# An antibody Fv at the lipoyl loop of glycine cleavage H protein

One lysine marks this site: the loop residue that carries the lipoyl cofactor. Our target was the lipoyl-binding domain of the glycine cleavage system H protein from Salmonella arizonae, and our binder was an antibody Fv. All structures and binding effects here were computed rather than measured.

The target: TYTVGITEHAQELLGDMVFVDLPEVGATVSAGDDCAVAESVKAASDIYAPVSGEIVAVNDALSDSPELVNSEPYADGWIFKIK

The starting Fv: VH: QVQLVQSGAEVKKPGASVKVSCKAFGYNFTSSILHWVRQAPGQGLEWVGWINPYTGKTNYAQKFQGRVTMTRDTSISTAYMELSRLRSDDTAVYYCARRDTKNRRAFIWGQGTMVTVSS VL: DIQMTQSPSSVSASVGDRVTIACRASESVIDWLNWYQQRPGKAPQLLIYAADTLKSGVPSRFSGSGSGTDFTLTINSLQPEDFATYYCQQHAQYPWTFGGGTKLEIK

Predicted starting complex, target first:
């Protein structure tokens, strides 16, 4: 199972997140597919699937607290999980 | 079938306000940002701003800051754009739009609401 | 703000012609570039998203190309229904910005 978040470069370009367009649990994706979009007041960025598989979890906390994507990218700021 | 249905045409005097609605069908209303775009007659397209329907947070184009207010009522899956202190150059068709979840580079647009500002 | 420069502003062509419309961004938008068709008195309709992907139901005579800053919409073998105004849109950064439009007229 892979846990997916944003890269440090994308974090710097976007600044603070205001919205994350999450994928649906149960969706099948191929490696390299666009799975989510992170939005700031300034810009939008794709979040890609690193591997092929099924989306098994999304981070519902991001609906209320999208800033976690920036502030805790390796912890509570995860976006989705693939198996 | 995802659909955005907007309120009907409005005619207003300079100095008045207008409130345009955009009702969402076929998806979880709070799962996507709603954008507003306008087009004056014979002119190009101009982004007004967006609202996050979950949090209520907004992002407005600088040109409209102080005159536009975007709100929503999640109980009826409806977003609103209110533009105050209207002037004749606010005459335009106003559209709402959202990203298409099938491909997030595409957008689904409402049918548009004509707002005419005339003395 | 990212400025979108669209050219030409108008073009006159005949049914069966090939037409190319250019759109240039003042800084990279990668492939966050859409093309719209607007017939007189109608709402704009999405033709192409992600610079080169046709929206479902759009005829294959339409194609898009480019990435970064330089983009092209091509219409092969024009049909009578293609006479309209065309707009490009970047949605990589806020504010969204649109090209000034290209009016395609029958010759």
């Amino acid at each position: 199972t892979y846990t997916v978040g944003i890269t440090e470069h994308a974090q710097e370009l976007l600044g603070d997140m205001v919205f994350v367009d999450l994928p649906e649990v149960g969706a099948t994706v191929s490696a390299g597919d666009d799975c989510a979009v992170a939005e700031s007041v300034k810009a939008a960025s794709d979040i890609y699937a690193p591997v092929s598989g099924e989306i098994v979890a999304v981070n519902d906390a991001l609906s209320d607290s999208p800033e976690l994507v920036n502030s805790e990218p390796y912890a509570d700021g995860w976006i989705f999980k693939i198996k | 079938q995802v659909q955005l249905v907007q309120s009907g045409a409005e005619v207003k005097k300079p100095g008045a306000s207008v409130k345009v609605s955009c009702k969402a069908f076929g998806y979880n209303f709070t799962s996507s940002i709603l954008h507003w775009v306008r087009q004056a007659p014979g002119q190009g397209l101009e982004w007004v701003g967006w609202i996050n329907p979950y949090t209520g947070k907004t992002n407005y184009a600088q040109k409209f800051q102080g005159r536009v207010t975007m709100t929503r009522d999640t109980s009826i899956s409806t977003a609103y754009m209110e533009l105050s202190r209207l002037r004749s150059d606010d005459t335009a068709v106003y559209y709402c739009a959202r990203r298409d979840t099938k491909n997030r580079r595409a957008f689904i647009w409402g049918q548009g609401t004509m707002v005419t500002v005339s003395s | 703000d990212i400025q979108m420069t669209q050219s030409p502003s108008s073009v006159s062509a005949s049914v069966g012609d090939r037409v190319t419309i250019a759109c240039r961004a003042s800084e990279s938008v990668i492939d966050w570039l859409n093309w719209y068709q607007q017939r007189p008195g109608k709402a704009p309709q999405l033709l192409i998203y992600a610079a080169d992907t046709l929206k479902s139901g759009v005829p294959s005579r339409f194609s898009g190309s480019g990435s970064g800053t330089d983009f092209t919409l091509t219409i092969n073998s024009l049909q009578p229904e293609d006479f309209a105004t065309y707009y490009c849109q970047q949605h990589a950064q806020y504010p969204w910005t649109f090209g000034g439009g290209t009016k395609l007229e029958i010759k």

H: and L: mark the binder's heavy and light chains, each numbered sequentially, while target residues take no prefix. Our lysine, Lys42, lay in a loop between strands bearing Glu39 and Asp46. Each trial began from the parent, the best design up to that point.

## The Lys42 loop and the Phe19 side

In trial 1, given H:Ser32Phe + H:Asn59Tyr + L:Tyr94Ala, the variant was expected to fall short of the parent in binding. L:Tyr94, in CDR-L3, had hydrogen-bonded to Glu39 and lain against Lys42 and Ala43. H:Asn59, in CDR-H2, had bonded to the Val41 backbone, while H:Ser32, in CDR-H1, only grazed Phe19. No reliable complex emerged, so the lost tyrosine ring was only a suspect.

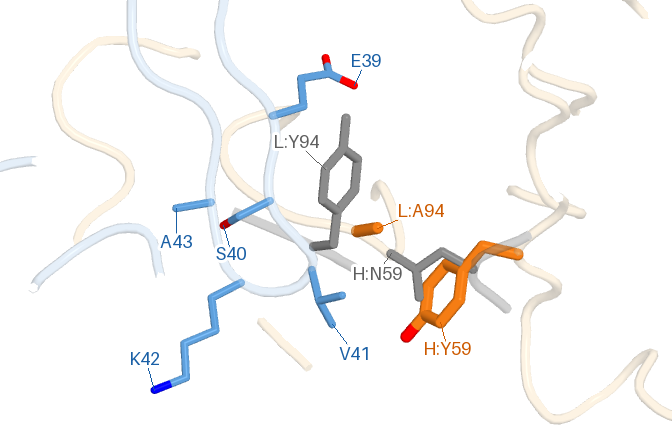
L:Tyr94Ala + H:Asn59Tyr near Glu39, Val41 and Lys42, with old side chains gray, new ones orange and target residues blue. Here and below, any dashes link polar atoms that lie close in one sampled model; only those that persist from model to model count as bonds in the text.

In trial 2, if H:Ile33Leu + H:Tyr54His was applied, binding was predicted to go up. In CDR-H1, leucine kept isoleucine's contact with Phe19 and also reached Glu39. In CDR-H2, histidine stayed against the helical Ser63 and Asp64 and added a hydrogen bond to Asp64, a natural pairing of ring NH and carboxylate. Either change could have helped, and both entered the parent.

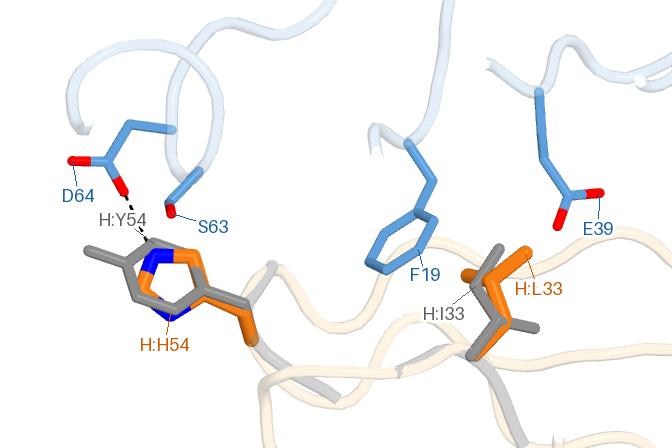
H:Tyr54His + H:Ile33Leu with Phe19, Glu39, Ser63 and Asp64.

## The acidic strands and the heavy-chain loops

Put simply, trial 3's H:Ser32Phe + H:Arg104Thr + L:Ala92Leu made the modeled binder stick far less tightly. H:Arg104, in CDR-H3, had formed a salt bridge with Asp21, bonded to the Leu22 backbone and covered Ala36 and Val37. Threonine has neither that reach nor that charge. This was a plausible cause, but the variant could not be placed with confidence, and L:Ala92, which met the Ala44 backbone, changed too.

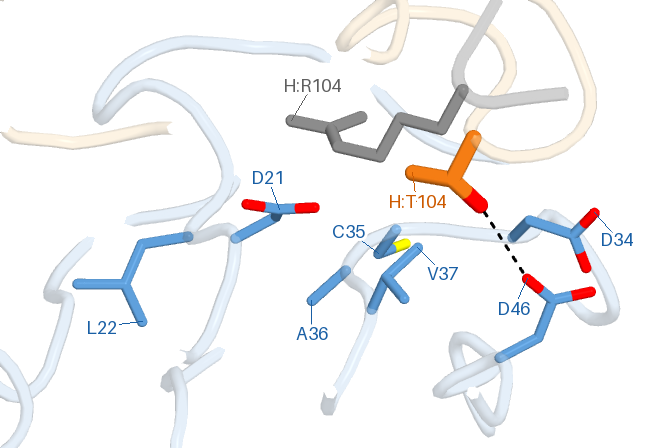
H:Arg104Thr with Asp21, Leu22, Ala36 and Val37.

What was modeled in trial 4 was H:Lys57Gln + H:Arg99Asn + L:His91Phe, and it appeared to impair binding severely. H:Arg99, in CDR-H3, had paired with Glu39, a salt bridge that short, neutral asparagine cannot supply. H:Lys57 had leaned on Val18, and L:His91 had brushed Ala44. With no dependable structure, their shares of the loss stayed unknown.

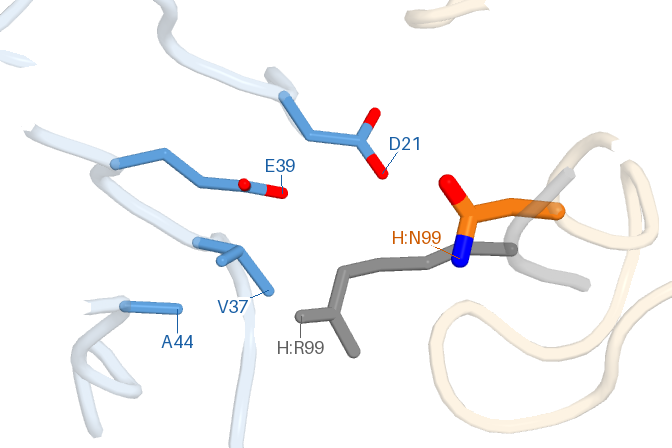
H:Arg99Asn with Asp21, Val37, Glu39 and Ala44.

In trial 5, H:His54Tyr + H:Asn59Asp + H:Arg105Lys weakened predicted binding. The original residues had engaged Asp64, Val41 and Asp46, respectively, and the new arrangement was uncertain. Losing histidine's hydrogen bond, or bringing another carboxylate toward an acidic target, may have been costly.

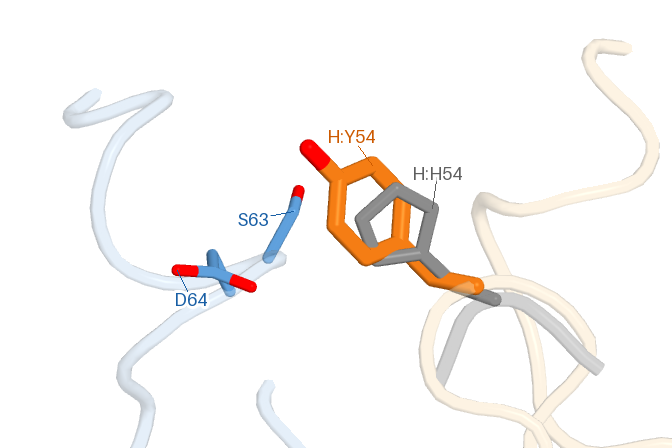
H:His54Tyr beside Ser63 and Asp64.

Per the model, trial 6's H:Thr101Ser + H:Arg105Lys + L:Thr53Lys enhanced recognition of the target. In CDR-H3, H:Lys105 bridged Asp34 as well as Asp46, where arginine had reached only Asp46. The other positions, in CDR-H3 and CDR-L2, made no lasting target contact before or after. Although L:Asp31 now sat near the like-charged Asp46 and H:Leu33 left Glu39, this variant became the parent.

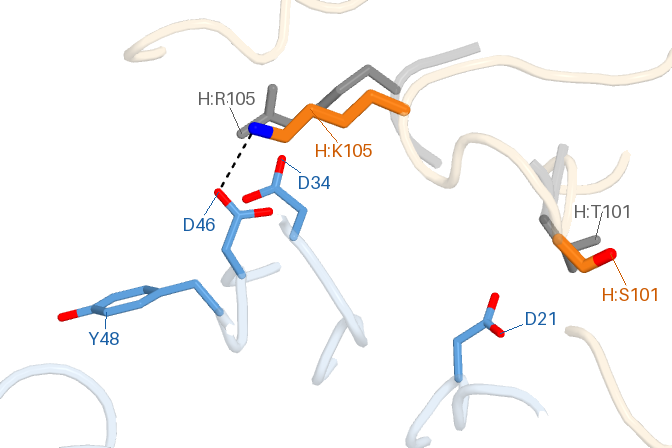
H:Arg105Lys + H:Thr101Ser with Asp21, Asp34 and Asp46.

In trial 7, given H:Trp50Tyr + H:Asn52Tyr + H:Lys105Tyr, binding was expected to fall far short of the parent's. In CDR-H2, H:Trp50 had rested on Val18, and H:Asn52 had skimmed Val18 and Phe19. No convincing complex formed. Reshaping that patch could have hurt, as could removing the positive charge facing Asp34 and Asp46.

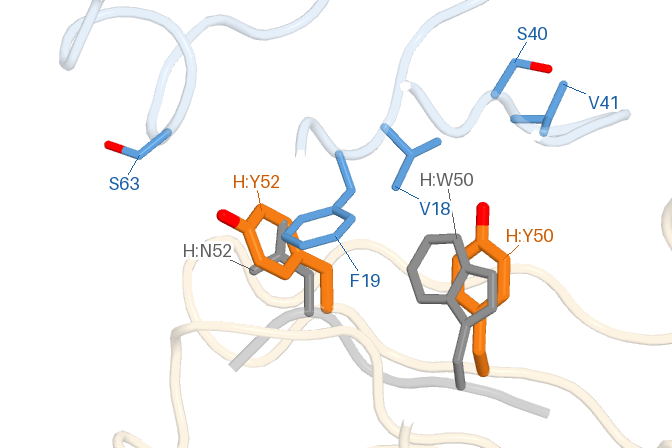
H:Asn52Tyr + H:Trp50Tyr near Val18, Phe19 and Val41.

In trial 8, if H:Lys105Arg was applied alone, predicted binding stayed about flat, and the parent kept lysine. Arginine held Asp46 but lost Asp34, while L:Asp31 no longer crowded Asp46 and H:Leu33 regained Glu39. Either cation seemed to serve, so the Asp34 bridge alone did not explain the gain in trial 6.

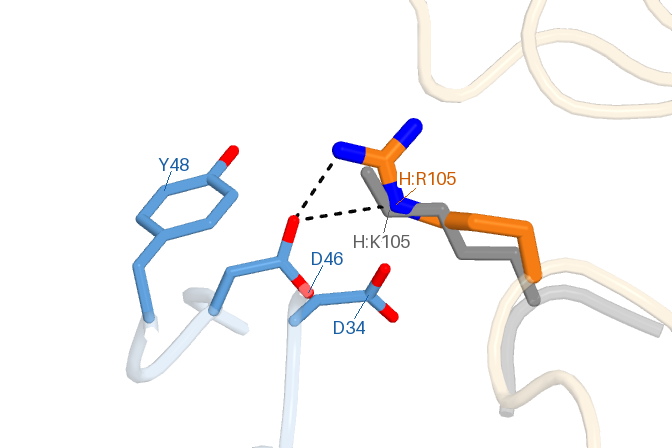
H:Lys105Arg with Asp34, Asp46 and Tyr48.

## The helix edge and the light-chain contacts

Put simply, trial 9's H:His54Tyr + L:Ala92Lys left the modeled binder sticking much as before, and neither change was kept. Tyrosine still lay against Ser63 and Asp64 but lacked histidine's hydrogen bond. In CDR-L3, lysine preserved the backbone pairing with Ala44 and bonded further to that backbone, while H:Lys105 lost Asp34. Gains and losses may have canceled.

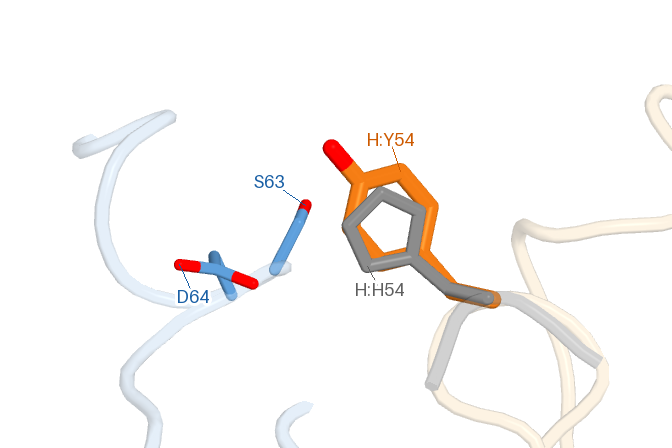
H:His54Tyr with Ser63 and Asp64.

Trial 10 modeled L:Trp32Ser + L:Tyr94Asn, which appeared to impair binding. The broad ring of L:Trp32, in CDR-L1, had covered Val37, Ala44, Ser45 and Asp46, whereas serine scarcely reached Asp46. L:Asn94 kept hold of Lys42 and found the Ser40 and Val41 backbones, but gave up the Glu39 bond. The new polar contacts apparently could not repay what the aromatics had provided.

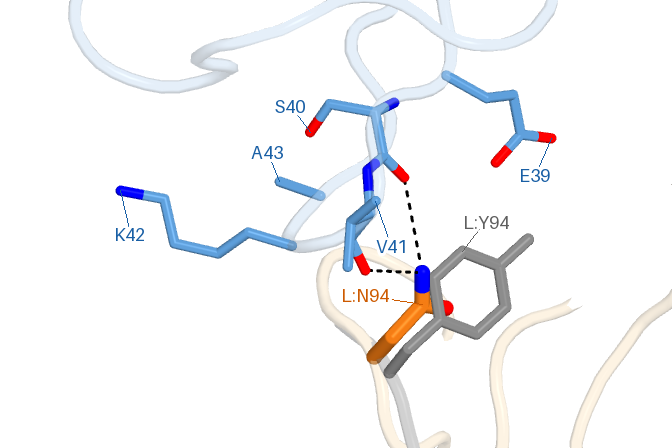
L:Tyr94Asn along Glu39, Ser40, Val41 and Lys42.

In trial 11, H:His54Lys + L:Gln93Asp weakened computed binding. Lysine formed a salt bridge with Asp64 but surrendered histidine's packing on the helix. In CDR-L3, aspartate grazed Lys42 and Ala43 as glutamine had, while adding negative charge opposite an acidic protein. Either cost might have outweighed the new bridge.

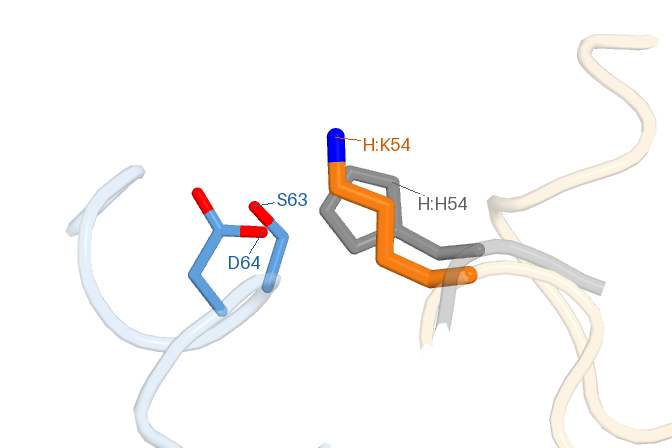
H:His54Lys beside Ser63 and Asp64.

Per the model, trial 12's H:Asn52Lys + H:His54Asn + L:Lys53Asn impaired recognition. H:Lys52 settled onto Val18 and Phe19 and bonded to the Val18 backbone, but H:Asn54 traded histidine's contacts for a bond to the Ser63 backbone. The light-chain position still made no steady contact. Elsewhere, H:Arg104 let go of Leu22, Ala36 and Val37, suggesting that a local gain came at another loop's expense.

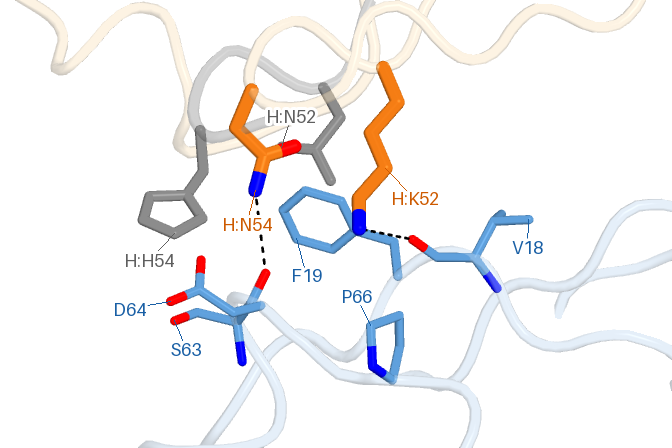
H:Asn52Lys + H:His54Asn with Val18, Phe19, Ser63 and Asp64.

## The backbone from Val41 to Ala44

In trial 13, given H:Asn59Val, the variant was expected to roughly equal the parent in binding. Valine stayed against Val41, though its side chain could not make asparagine's hydrogen bond to the backbone. That bond therefore looked dispensable when packing remained. The parent kept asparagine.

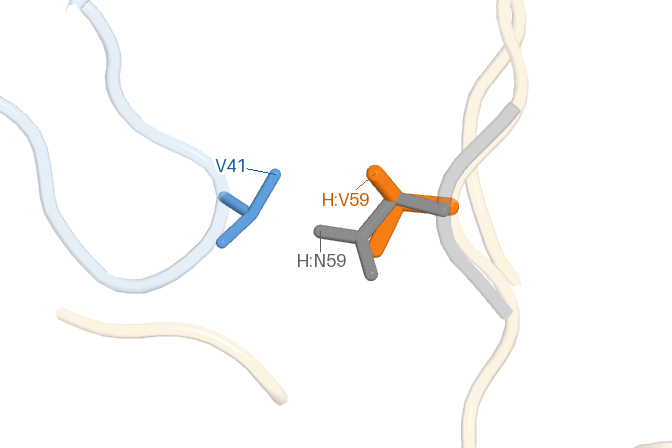
H:Asn59Val next to Val41.

In trial 14, if L:Ala92Lys was applied alone, binding was predicted to rise, and this became the parent. Lysine again kept the backbone pairing with Ala44 and added a hydrogen bond there, and H:Leu33 regained Glu39. Positive charge may also have suited the acidic surface. Trial 9 differed only by H:His54Tyr, which implied that tyrosine had masked the benefit.

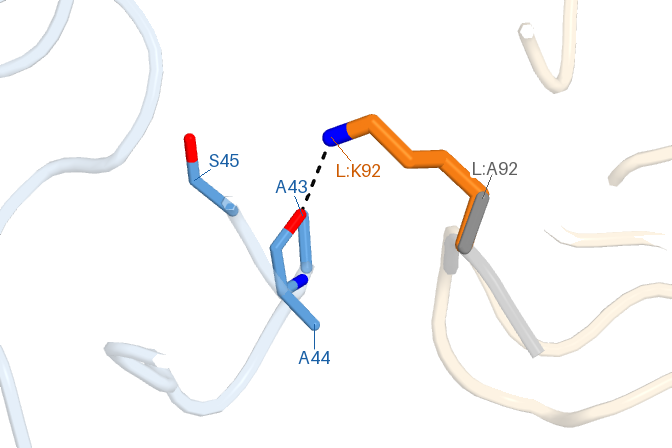
L:Ala92Lys with Ala43, Ala44 and Ser45.

## Around Val18 and Glu39

Put simply, trial 15's H:Asn52Trp + L:Trp32Lys made the modeled binder stick much less tightly. No trustworthy placement was found. Tryptophan may have been too bulky where asparagine had skimmed Val18 and Phe19, and flexible lysine was unlikely to replace a flat ring spanning Val37 and Ala44 through Asp46.

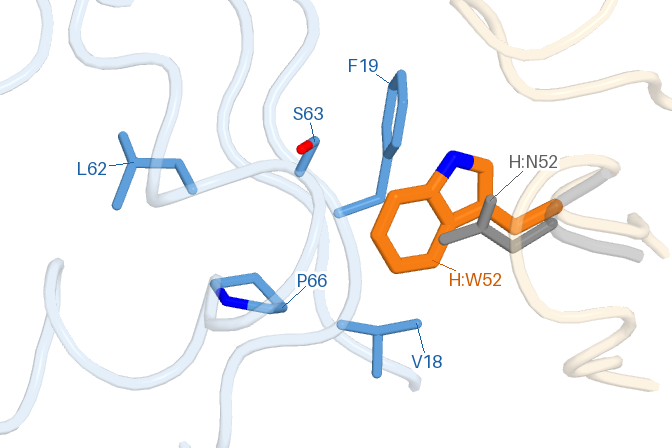
H:Asn52Trp near Val18, Phe19 and Ser63.

What was modeled in trial 16 was H:His54Lys + H:Lys57Glu, and it probably impaired predicted binding. H:Lys54 touched Ser63 but lost the hydrogen bond to Asp64, this time without a salt bridge in return. Also in CDR-H2, H:Glu57 rested on Val18 as lysine had. The missing bond or the reversed charge could have been responsible.

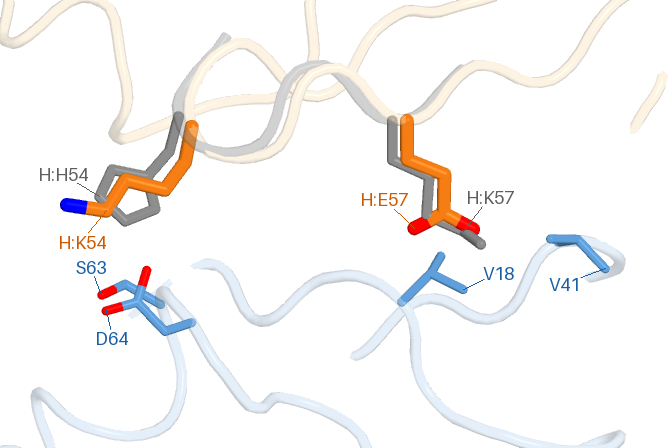
H:His54Lys + H:Lys57Glu with Val18, Val41, Ser63 and Asp64.

In trial 17, H:Leu33Ile + L:Tyr94Leu greatly weakened predicted binding, leaving no credible complex to inspect. H:Leu33 had touched Phe19 and Glu39, while L:Tyr94 had bonded to Glu39 and lain against it and Lys42. Isoleucine had been tolerated in the starting design, so suspicion fell mainly on losing tyrosine's ring and hydroxyl, though that change was never isolated.

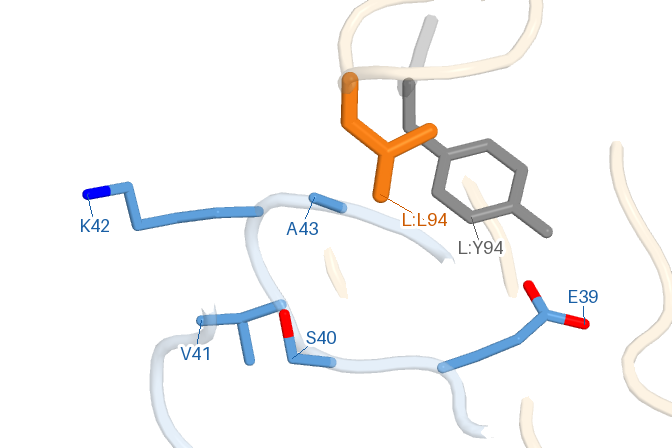
L:Tyr94Leu with Glu39, Lys42 and Ala43.

## The whole interface

The best design came from trial 14 and carried H:Ile33Leu + H:Tyr54His + H:Thr101Ser + H:Arg105Lys + L:Thr53Lys + L:Ala92Lys. It was predicted to bind far better than the start, with moderate confidence in its modeled interface.

The final Fv: VH: QVQLVQSGAEVKKPGASVKVSCKAFGYNFTSSLLHWVRQAPGQGLEWVGWINPHTGKTNYAQKFQGRVTMTRDTSISTAYMELSRLRSDDTAVYYCARRDSKNRKAFIWGQGTMVTVSS VL: DIQMTQSPSSVSASVGDRVTIACRASESVIDWLNWYQQRPGKAPQLLIYAADKLKSGVPSRFSGSGSGTDFTLTINSLQPEDFATYYCQQHKQYPWTFGGGTKLEIK

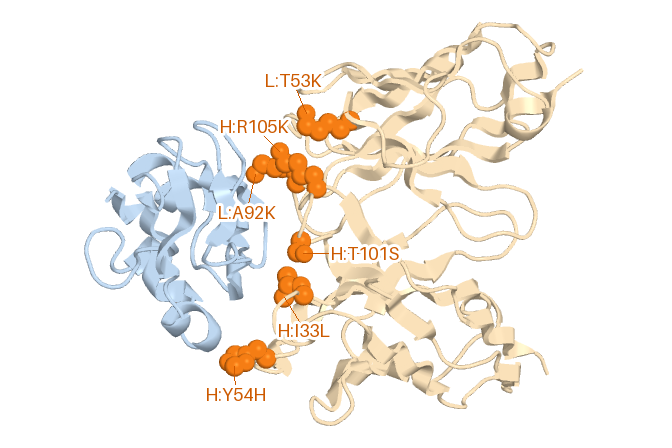
The final complex, with the target pale blue, the binder pale orange and side chains that differ from the start as orange spheres.

So what did this target want? The predictions favored long cations facing its acids: H:Arg99 at Glu39, H:Arg104 at Asp21, and lysine or arginine at H:105 for Asp46. They favored aromatics around the Lys42 loop, with L:Trp32 across the adjoining strands and L:Tyr94 reaching Glu39. Apart from H:105, these positions were only changed alongside others, so their individual importance remained an inference.

The cleanest evidence supported lysine at L:92, against the Ala44 backbone, and histidine over tyrosine at H:54, where a compact ring could both pack and bond to Asp64. The favored design also covered Phe19 and Val18 with the hydrophobic H:Leu33 and H:Trp50, while H:59 accepted asparagine or valine.

The predictions disfavored combinations that removed the CDR-H3 cations or the light-chain aromatics, enlarged H:Asn52, or added acidic side chains. A new hydrogen bond or salt bridge was no guarantee of better predicted binding when existing packing was lost with it.